# Redesigning a nanobody against an Enterococcus ASCH domain protein

The target is an ASCH domain-containing protein from Enterococcus.

Target sequence: MEQQHPTIHTLKIETEFFKAVKERRKTFEIRKNDRNFQVGDILILEEYMNGMYLDDECEAEVIYITDYAQREGYVVLGIELH

Starting nanobody: QVQLQESGGGLVQAGGSLRLSCAASGSVISKSLTTWYRQAPGKQREWVATMLTTGATRYASSVEGRFTLSRDNAKNTVYLQMNSLKPEDTAVYYCNLRYKREFYWGQGTQVTVSS

Here is the predicted structure of the unmutated complex.
Amino acid sequence: MEQQHPTIHTLKIETEFFKAVKERRKTFEIRKNDRNFQVGDILILEEYMNGMYLDDECEAEVIYITDYAQREGYVVLGIELH
Amino acid sequence: QVQLQESGGGLVQAGGSLRLSCAASGSVISKSLTTWYRQAPGKQREWVATMLTTGATRYASSVEGRFTLSRDNAKNTVYLQMNSLKPEDTAVYYCNLRYKREFYWGQGTQVTVSS
Repeated sequence: MEQQHPTIHTLKIETEFFKAVKERRKTFEIRKNDRNFQVGDILILEEYMNGMYLDDECEAEVIYITDYAQREGYVVLGIELH
Repeated sequence: QVQLQESGGGLVQAGGSLRLSCAASGSVISKSLTTWYRQAPGKQREWVATMLTTGATRYASSVEGRFTLSRDNAKNTVYLQMNSLKPEDTAVYYCNLRYKREFYWGQGTQVTVSS
């Protein structure tokens, strides 16, 4: 599916990974590419735990994409927290 | 809920400038992701610029260097300063706001750039 830039994607992220992203220790996301992610897209990572949103989120930009060594349909998104 | 009012559109000569405003009800702009879109007749809606909740800004390549986002949190308003306008910028400009996981749209403001 063709995407306009930037596309804004809202994604659930489990609490432990959310914390690592916010602390700038985790600079990537591995995701099924069902959204046709593009460099320049904005991710809104919504903190999620036990089937519930926790009312916290962060904003990151996709700065790199690769499917190297991934299962079919999956990509590694390099992200930069804003 | 949040109400948005766009303003500042109008008719301007090529090379001119306009400043669009997106005013929100309540003190929400500093906690919101704000995006400008535009749509010319017969064309798909086009992303123009986004201000993240942090204040960071991103621009479509077609407007980068000519358009500048800013905000005034005290007035609960985001501005789009449009300089060096071209006839290709003619469109209805829409403000979109994401606040507490909800999206809000303004009614749009017409910008017409004559040669």

Every structure and outcome here is computed, so each verdict reflects a prediction about the interface and not a laboratory measurement.

Step 1. R98Y+K100D changes the binder's CDR3 loop, where Arg98 rests on target Ile44 and forms salt bridges with target Glu46 and Glu57, while Lys100 has no steady contact. The prediction is a large regression from the baseline, which remains the starting design. The variant cannot be placed on the target with confidence. Removing positive charges and adding a negative one near an acidic patch is a plausible cause, though the replacements cannot be judged separately.

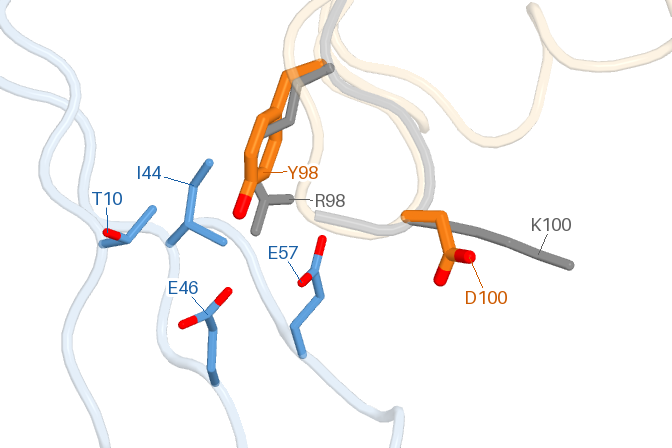
R98Y+K100D laid onto the baseline pose near target Thr10, Ile44, Glu46 and Glu57, with old side chains in gray, new ones in orange and target residues in blue. These views use one predicted model apiece and draw its polar contacts as dashes; the text goes by what most predictions agree on, which may be fewer bonds.

Step 2. R98L exchanges the same salt-bridging arginine for leucine. Predicted affinity for the target worsens, and Arg98 stays. No reliable binding pose emerges, perhaps because leucine offers the target's glutamates neither a charge nor a hydrogen bond.

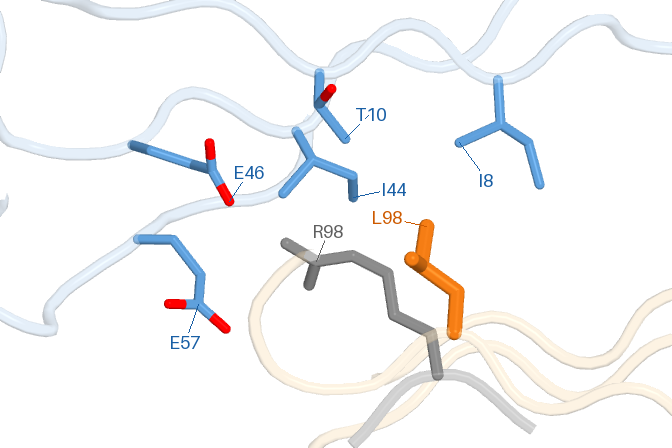
R98L beside target Ile8, Thr10, Ile44, Glu46 and Glu57.

Step 3. R101Y replaces another CDR3 arginine, which pairs with target Glu46 and lies against target Tyr53. On this prediction, binding would be weaker, so the baseline holds. The complex becomes uncertain, and a likely reading is that a flexible, positive side chain suits this acidic region better than a neutral ring.

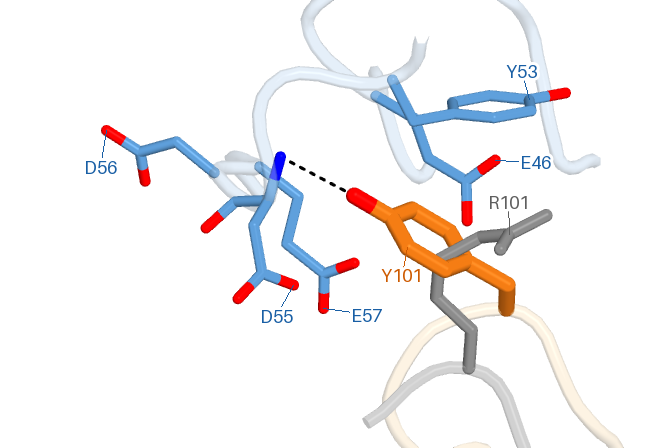
R101Y with target Glu46, Tyr53, Asp55, Asp56 and Glu57.

Step 4. S32A+R58M alters binder Ser32, which has no steady contact, and binder Arg58, which forms a salt bridge with target Glu61 and a hydrogen bond to the backbone of target Gly40. The computed result is essentially no change from the baseline, and the pair is not kept. In a shifted pose, Ala32 remains unengaged, Met58 meets target Pro6, and binder Leu33 leaves target Ile44. New nonpolar packing may offset the lost polar contacts.

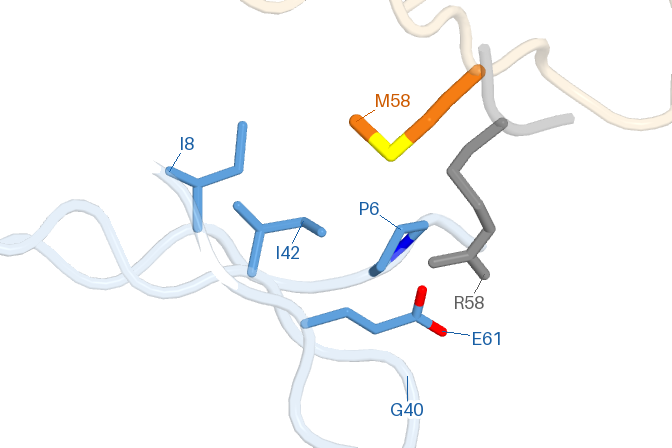
R58M among target Pro6, Ile8, Gly40, Ile42 and Glu61.

Step 5. R98F+R101Y puts aromatic rings in place of the binder arginines that face target Ile44, Glu46, Tyr53 and Glu57. Modelled affinity falls sharply, and both replacements are dropped. There is no dependable pose to inspect, but the loop has probably lost too much of its attraction to the acidic patch.

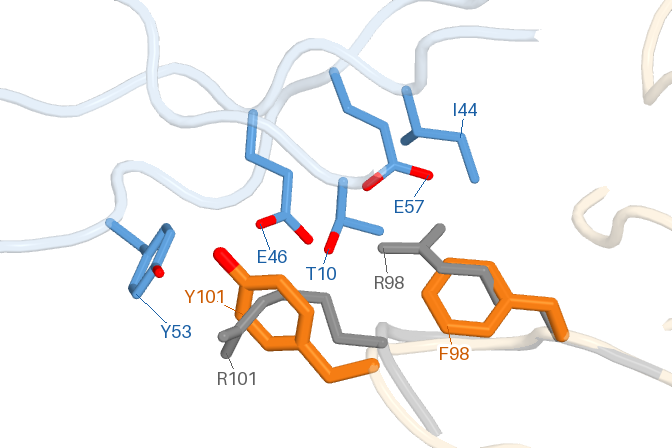
R98F+R101Y laid onto the baseline pose near target Thr10, Ile44, Glu46, Tyr53 and Glu57.

Step 6. A56G removes a methyl group in the binder's CDR2 that only grazes target His82. Binding is predicted to be stronger, and this becomes the baseline. Gly56 has no steady contact, but the pose shifts: binder Thr50 reaches target Ile8 and binder Arg58 reaches target Ile42, while binder Leu52 and Arg98 lose their packing on target His82 and Ile44, respectively. Glycine may let the loop settle differently, though the contacts alone do not explain the gain.

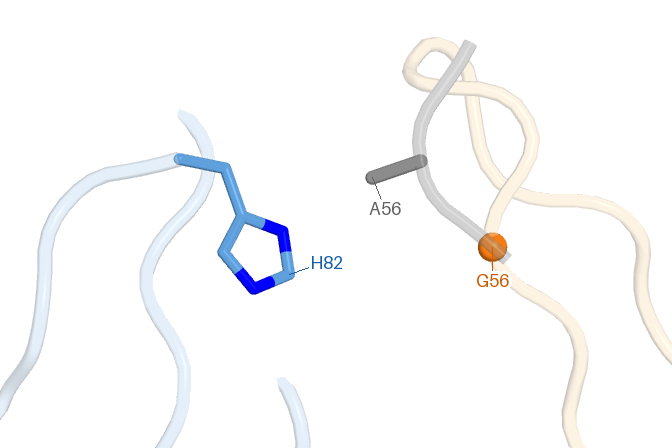
A56G next to target His82.

Step 7. R98Y comes alone on the Gly56 baseline, where binder Arg98 still pairs with target Glu46 and Glu57. The prediction shows a large regression, and arginine is retained. The binder finds no convincing placement, which suggests that in these surroundings tyrosine cannot make up for the salt bridges.

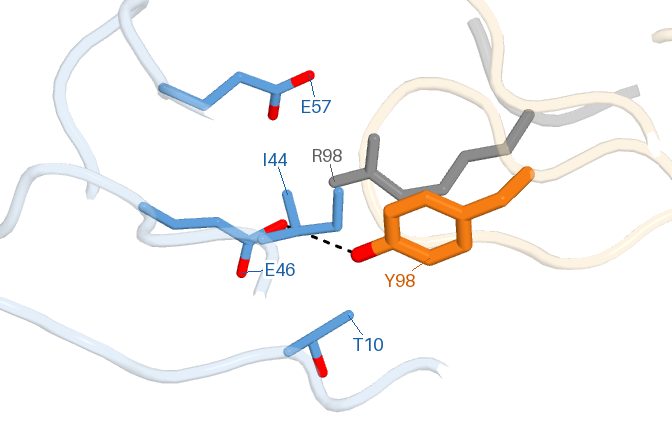
R98Y beside target Thr10, Ile44, Glu46 and Glu57.

Step 8. L52F enlarges a CDR2 side chain that sits against target Ile42 and Glu59. Predicted affinity improves, and Phe52 joins the baseline. The ring keeps those partners and adds target His82, probably covering this surface more fully than leucine. As the pose adjusts, binder Leu33 moves from target Ile44 to Glu59, and binder Thr50 from target Ile8 to Ile42. Binder Arg98 regains target Ile44, while binder Arg58 loses its hydrogen bond to target Gly40.

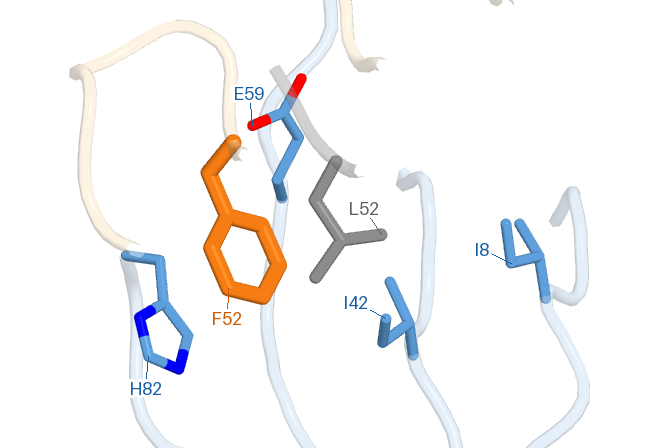
L52F with target Ile8, Ile42, Glu59 and His82.

Step 9. T53L+R98H changes binder Thr53, which hydrogen-bonds to target Glu59 through backbone and side chain, and binder Arg98, which contacts target Ile44, Glu46 and Glu57. On this prediction, binding would be about the same, so the baseline stands. Leu53 keeps the backbone bond and leans on target Glu57 and Glu59. His98 touches target Thr10 and Ile44 and hydrogen-bonds to target Glu46 and Glu57, while binder Arg101 loses its salt bridge to target Glu46. Hydrogen bonds plus packing may be able to stand in for charge at position 98.

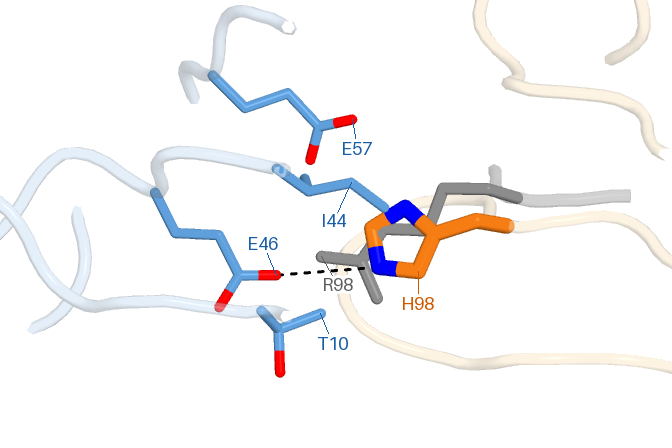
R98H facing target Thr10, Ile44, Glu46 and Glu57.

Step 10. T53H+R98L replaces the same binder residues, with their links to target Glu46, Glu57 and Glu59. The computed outcome is far below the baseline, and neither is kept. No trustworthy pose results. Leu98 was already unfavorable in step 2, so it probably contributes, but the share of His53 is unknown.

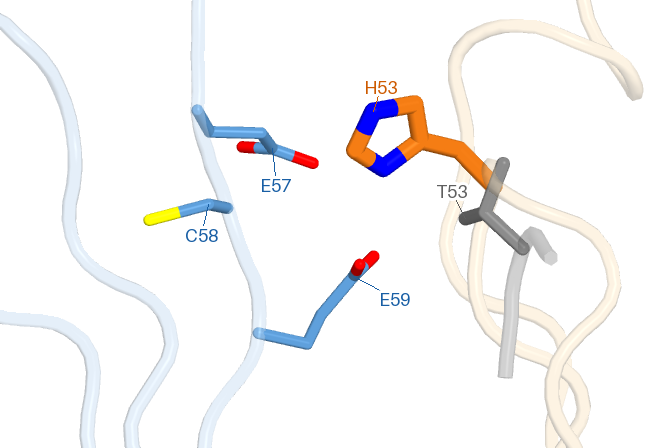
T53H beside target Glu57, Cys58 and Glu59.

Step 11. T53A+R58F removes the binder hydroxyl that bonds to target Glu59 and the binder charge that pairs with target Glu61. Expected affinity drops steeply, and the pair is discarded. Ala53 keeps the backbone bond and Phe58 lies on target Pro6, but the pose moves, and binder Leu33, Thr50 and Phe103 lose target Glu59, Ile42 and Thr10, respectively. Since Met58 was tolerated in step 4, lost charge may not be the whole story: the rigid ring or the small Ala53 could also be responsible.

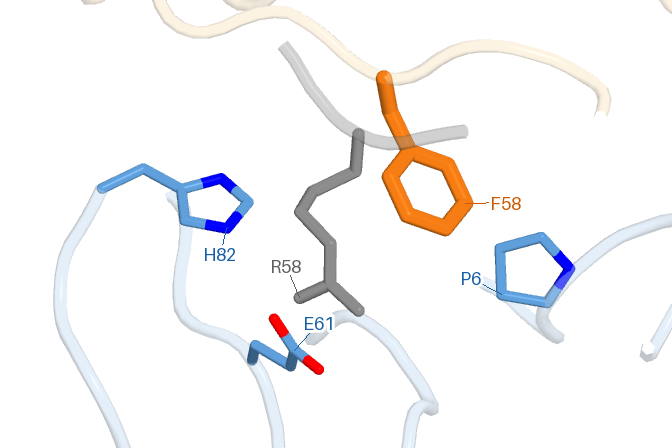
R58F near target Pro6, Glu61 and His82.

Step 12. L33M+R98Y changes Leu33 in the binder's CDR1, which touches target Glu59, along with Arg98 and its links to target Ile44, Glu46 and Glu57. The pair would make binding stronger in this prediction, and it becomes the baseline. Met33 spreads across target Ile8, Ile42, Ile44 and Glu59. Tyr98 lies against target Thr10, Ile44 and Glu46, hydrogen-bonding to the last. Binder Arg58 recovers its bond to target Gly40, while binder Arg101 gives up its salt bridge with target Glu46. Tyr98 fared badly in step 7, so its value seems to depend on context. Met33, the earlier Phe52 or both may seat the binder so that the ring fits, but neither new replacement can take sole credit.

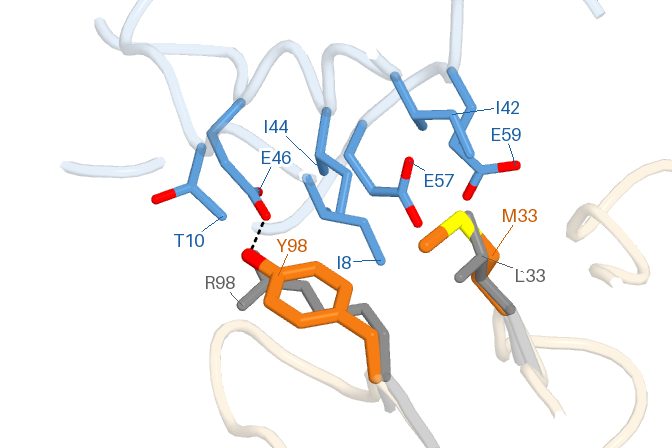
L33M+R98Y against target Ile8, Thr10, Ile42, Ile44, Glu46, Glu57 and Glu59.

Step 13. M33V+R58E shortens the binder methionine lying across the target's isoleucines and reverses the charge of Arg58, which contacts target Pro6, Gly40 and Glu61. The model gives a large regression, leaving the baseline in place. The binding mode is unresolved. Valine may be too short to span the patch, and Glu58 may repel target Glu61.

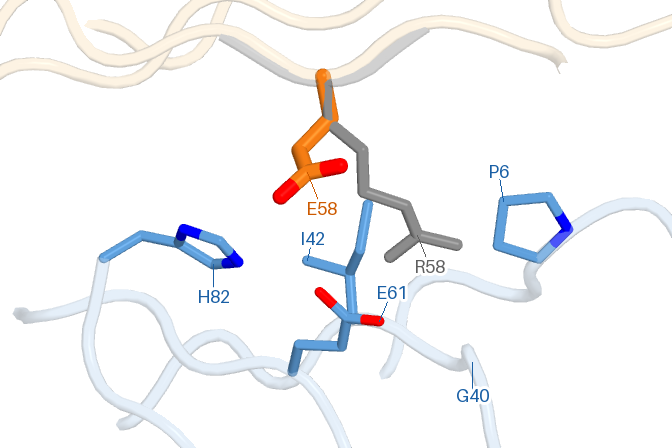
R58E laid onto the baseline pose near target Pro6, Gly40, Ile42, Glu61 and His82.

Step 14. T50K replaces a small CDR2 residue that rests on target Ile42. Predicted affinity worsens greatly, so Thr50 stays. No clear pose is found, plausibly because a long, charged side chain fits poorly against this hydrophobic spot.

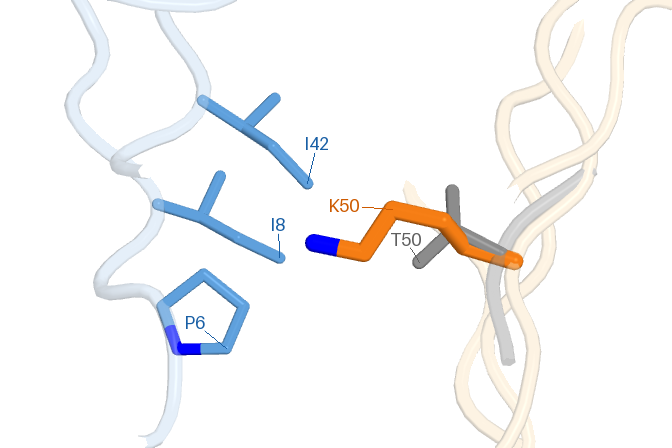
T50K laid onto the baseline pose near target Pro6, Ile8 and Ile42.

Step 15. F52E puts an acid in place of the binder ring that covers target Ile42, Glu59 and His82. Binding is expected to be much weaker, and Phe52 is retained. The variant has no reliable placement. Glutamate probably sacrifices nonpolar packing while bringing a like charge toward target Glu59.

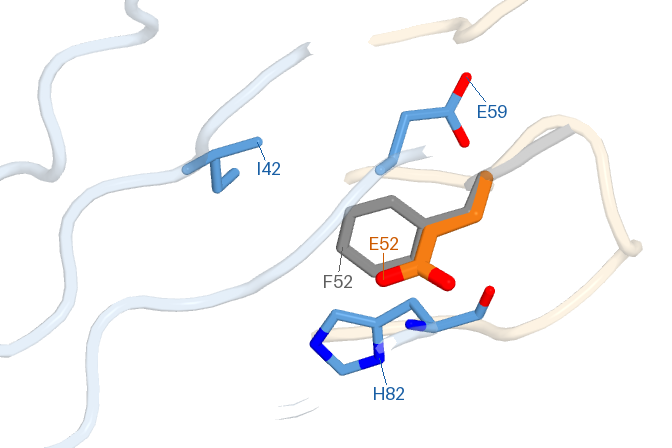
F52E laid onto the baseline pose near target Ile42, Glu59 and His82.

Step 16. T35E alters a CDR1 residue that just brushes target Ile8. The prediction is a major regression from the baseline, and Thr35 stays. Binder Glu35 and Tyr37 now hydrogen-bond to target His5, and binder Trp47 meets target Gln4. However, binder Met33 and Thr50 both lose target Ile42, and the binder's own Glu46 loses target His5. New polar contacts near the target's N-terminus apparently do not repay the lost hydrophobic packing.

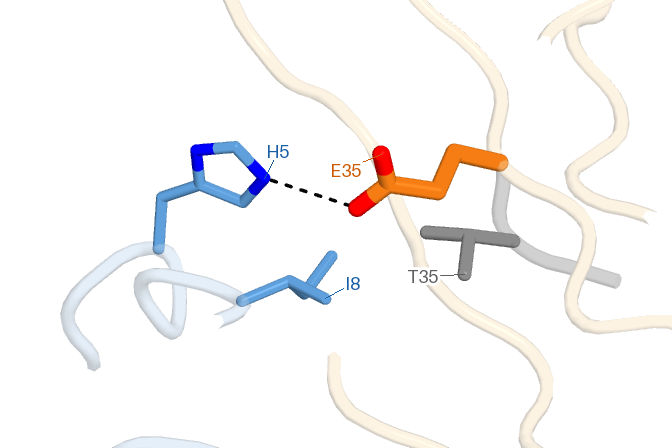
T35E beside target His5 and Ile8.

Step 17. F52G deletes the binder side chain that meets target Ile42, Glu59 and His82. Computed affinity is far lower, and the replacement is set aside. The pose is again uncertain. Because glycine adds no charge, the result suggests that bulk at this position matters in itself, although a looser backbone could contribute.

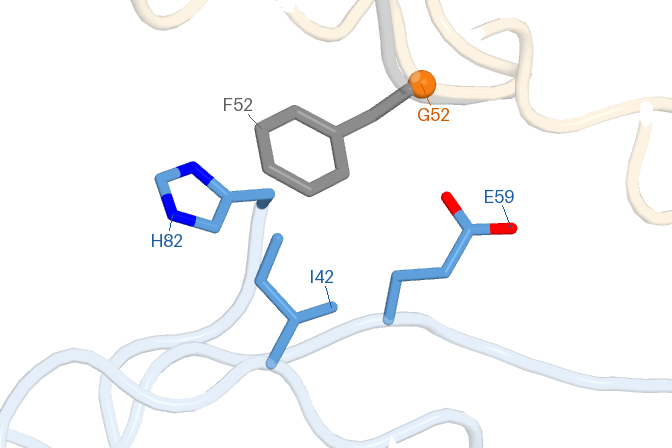
F52G laid onto the baseline pose near target Ile42, Glu59 and His82.

Step 18. F52H+T53K replaces that same binder ring and its neighbor Thr53, which hydrogen-bonds to target Glu59. On this prediction, binding would be much weaker, and the baseline is unchanged. No well-defined complex appears, even though lysine might seem to suit the nearby acids. The smaller, more polar histidine may cover target Ile42 poorly, but its effect cannot be separated from that of Lys53.

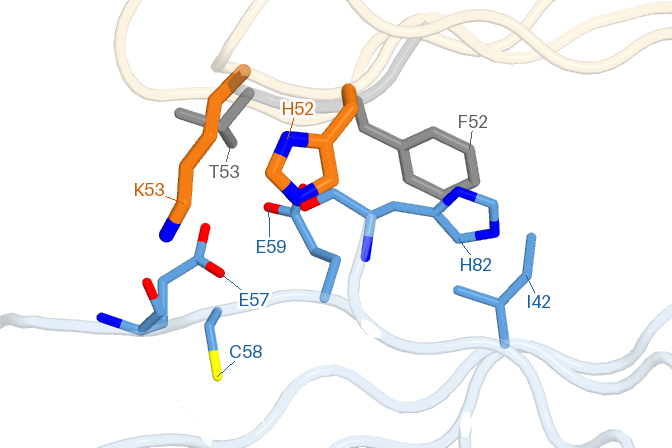
F52H+T53K laid onto the baseline pose near target Ile42, Glu57, Cys58, Glu59 and His82.

The best design overall is the one from step 12, carrying L33M+L52F+A56G+R98Y. It is predicted to bind far better than the starting nanobody, with a confidently modelled interface.

Final nanobody: QVQLQESGGGLVQAGGSLRLSCAASGSVISKSMTTWYRQAPGKQREWVATMFTTGGTRYASSVEGRFTLSRDNAKNTVYLQMNSLKPEDTAVYYCNLYYKREFYWGQGTQVTVSS

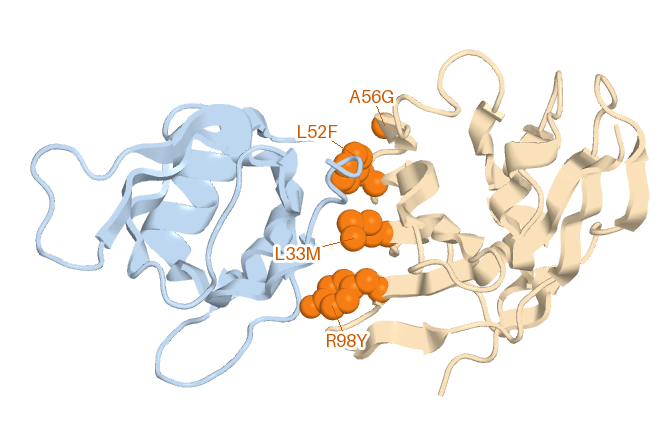
The whole final complex, with the target in pale blue, the binder in pale orange and the side chains that differ from the start as orange spheres.

## What this target wants from a binder

The predictions favor nonpolar cover for the target's strand residues Ile8, Ile42 and Ile44. The binder supplies it with a long, flexible methionine at 33, a compact threonine at 50 and a phenylalanine at 52 that also reaches target His82. Binder Phe103 extends the cover over target Ile8 and Thr10, and framework Trp47 rests on target Pro6. Glycine is favored over alanine at binder position 56, despite making no steady contact.

Around that patch, they favor partners for the target's acids. Binder Thr53 hydrogen-bonds to target Glu59, binder Arg58 pairs with target Glu61, and binder Arg101 ends up paired with target Asp55 while lying against target Glu46 and Tyr53. Binder position 98 does best with a side chain that can both pack and donate a hydrogen bond to target Glu46. Arginine serves from the start, histidine is tolerated alongside Leu53, and tyrosine succeeds only in the design that also has Met33 and Phe52.

The predictions disfavor new charges beside the hydrophobic patch, such as binder Glu35, Lys50 or Glu52, as well as removing the side chain at 52, leucine at 98 and tyrosine at 101. They also favor retesting a replacement once the surrounding interface has changed, since a side chain that is costly in one design can belong in a better one.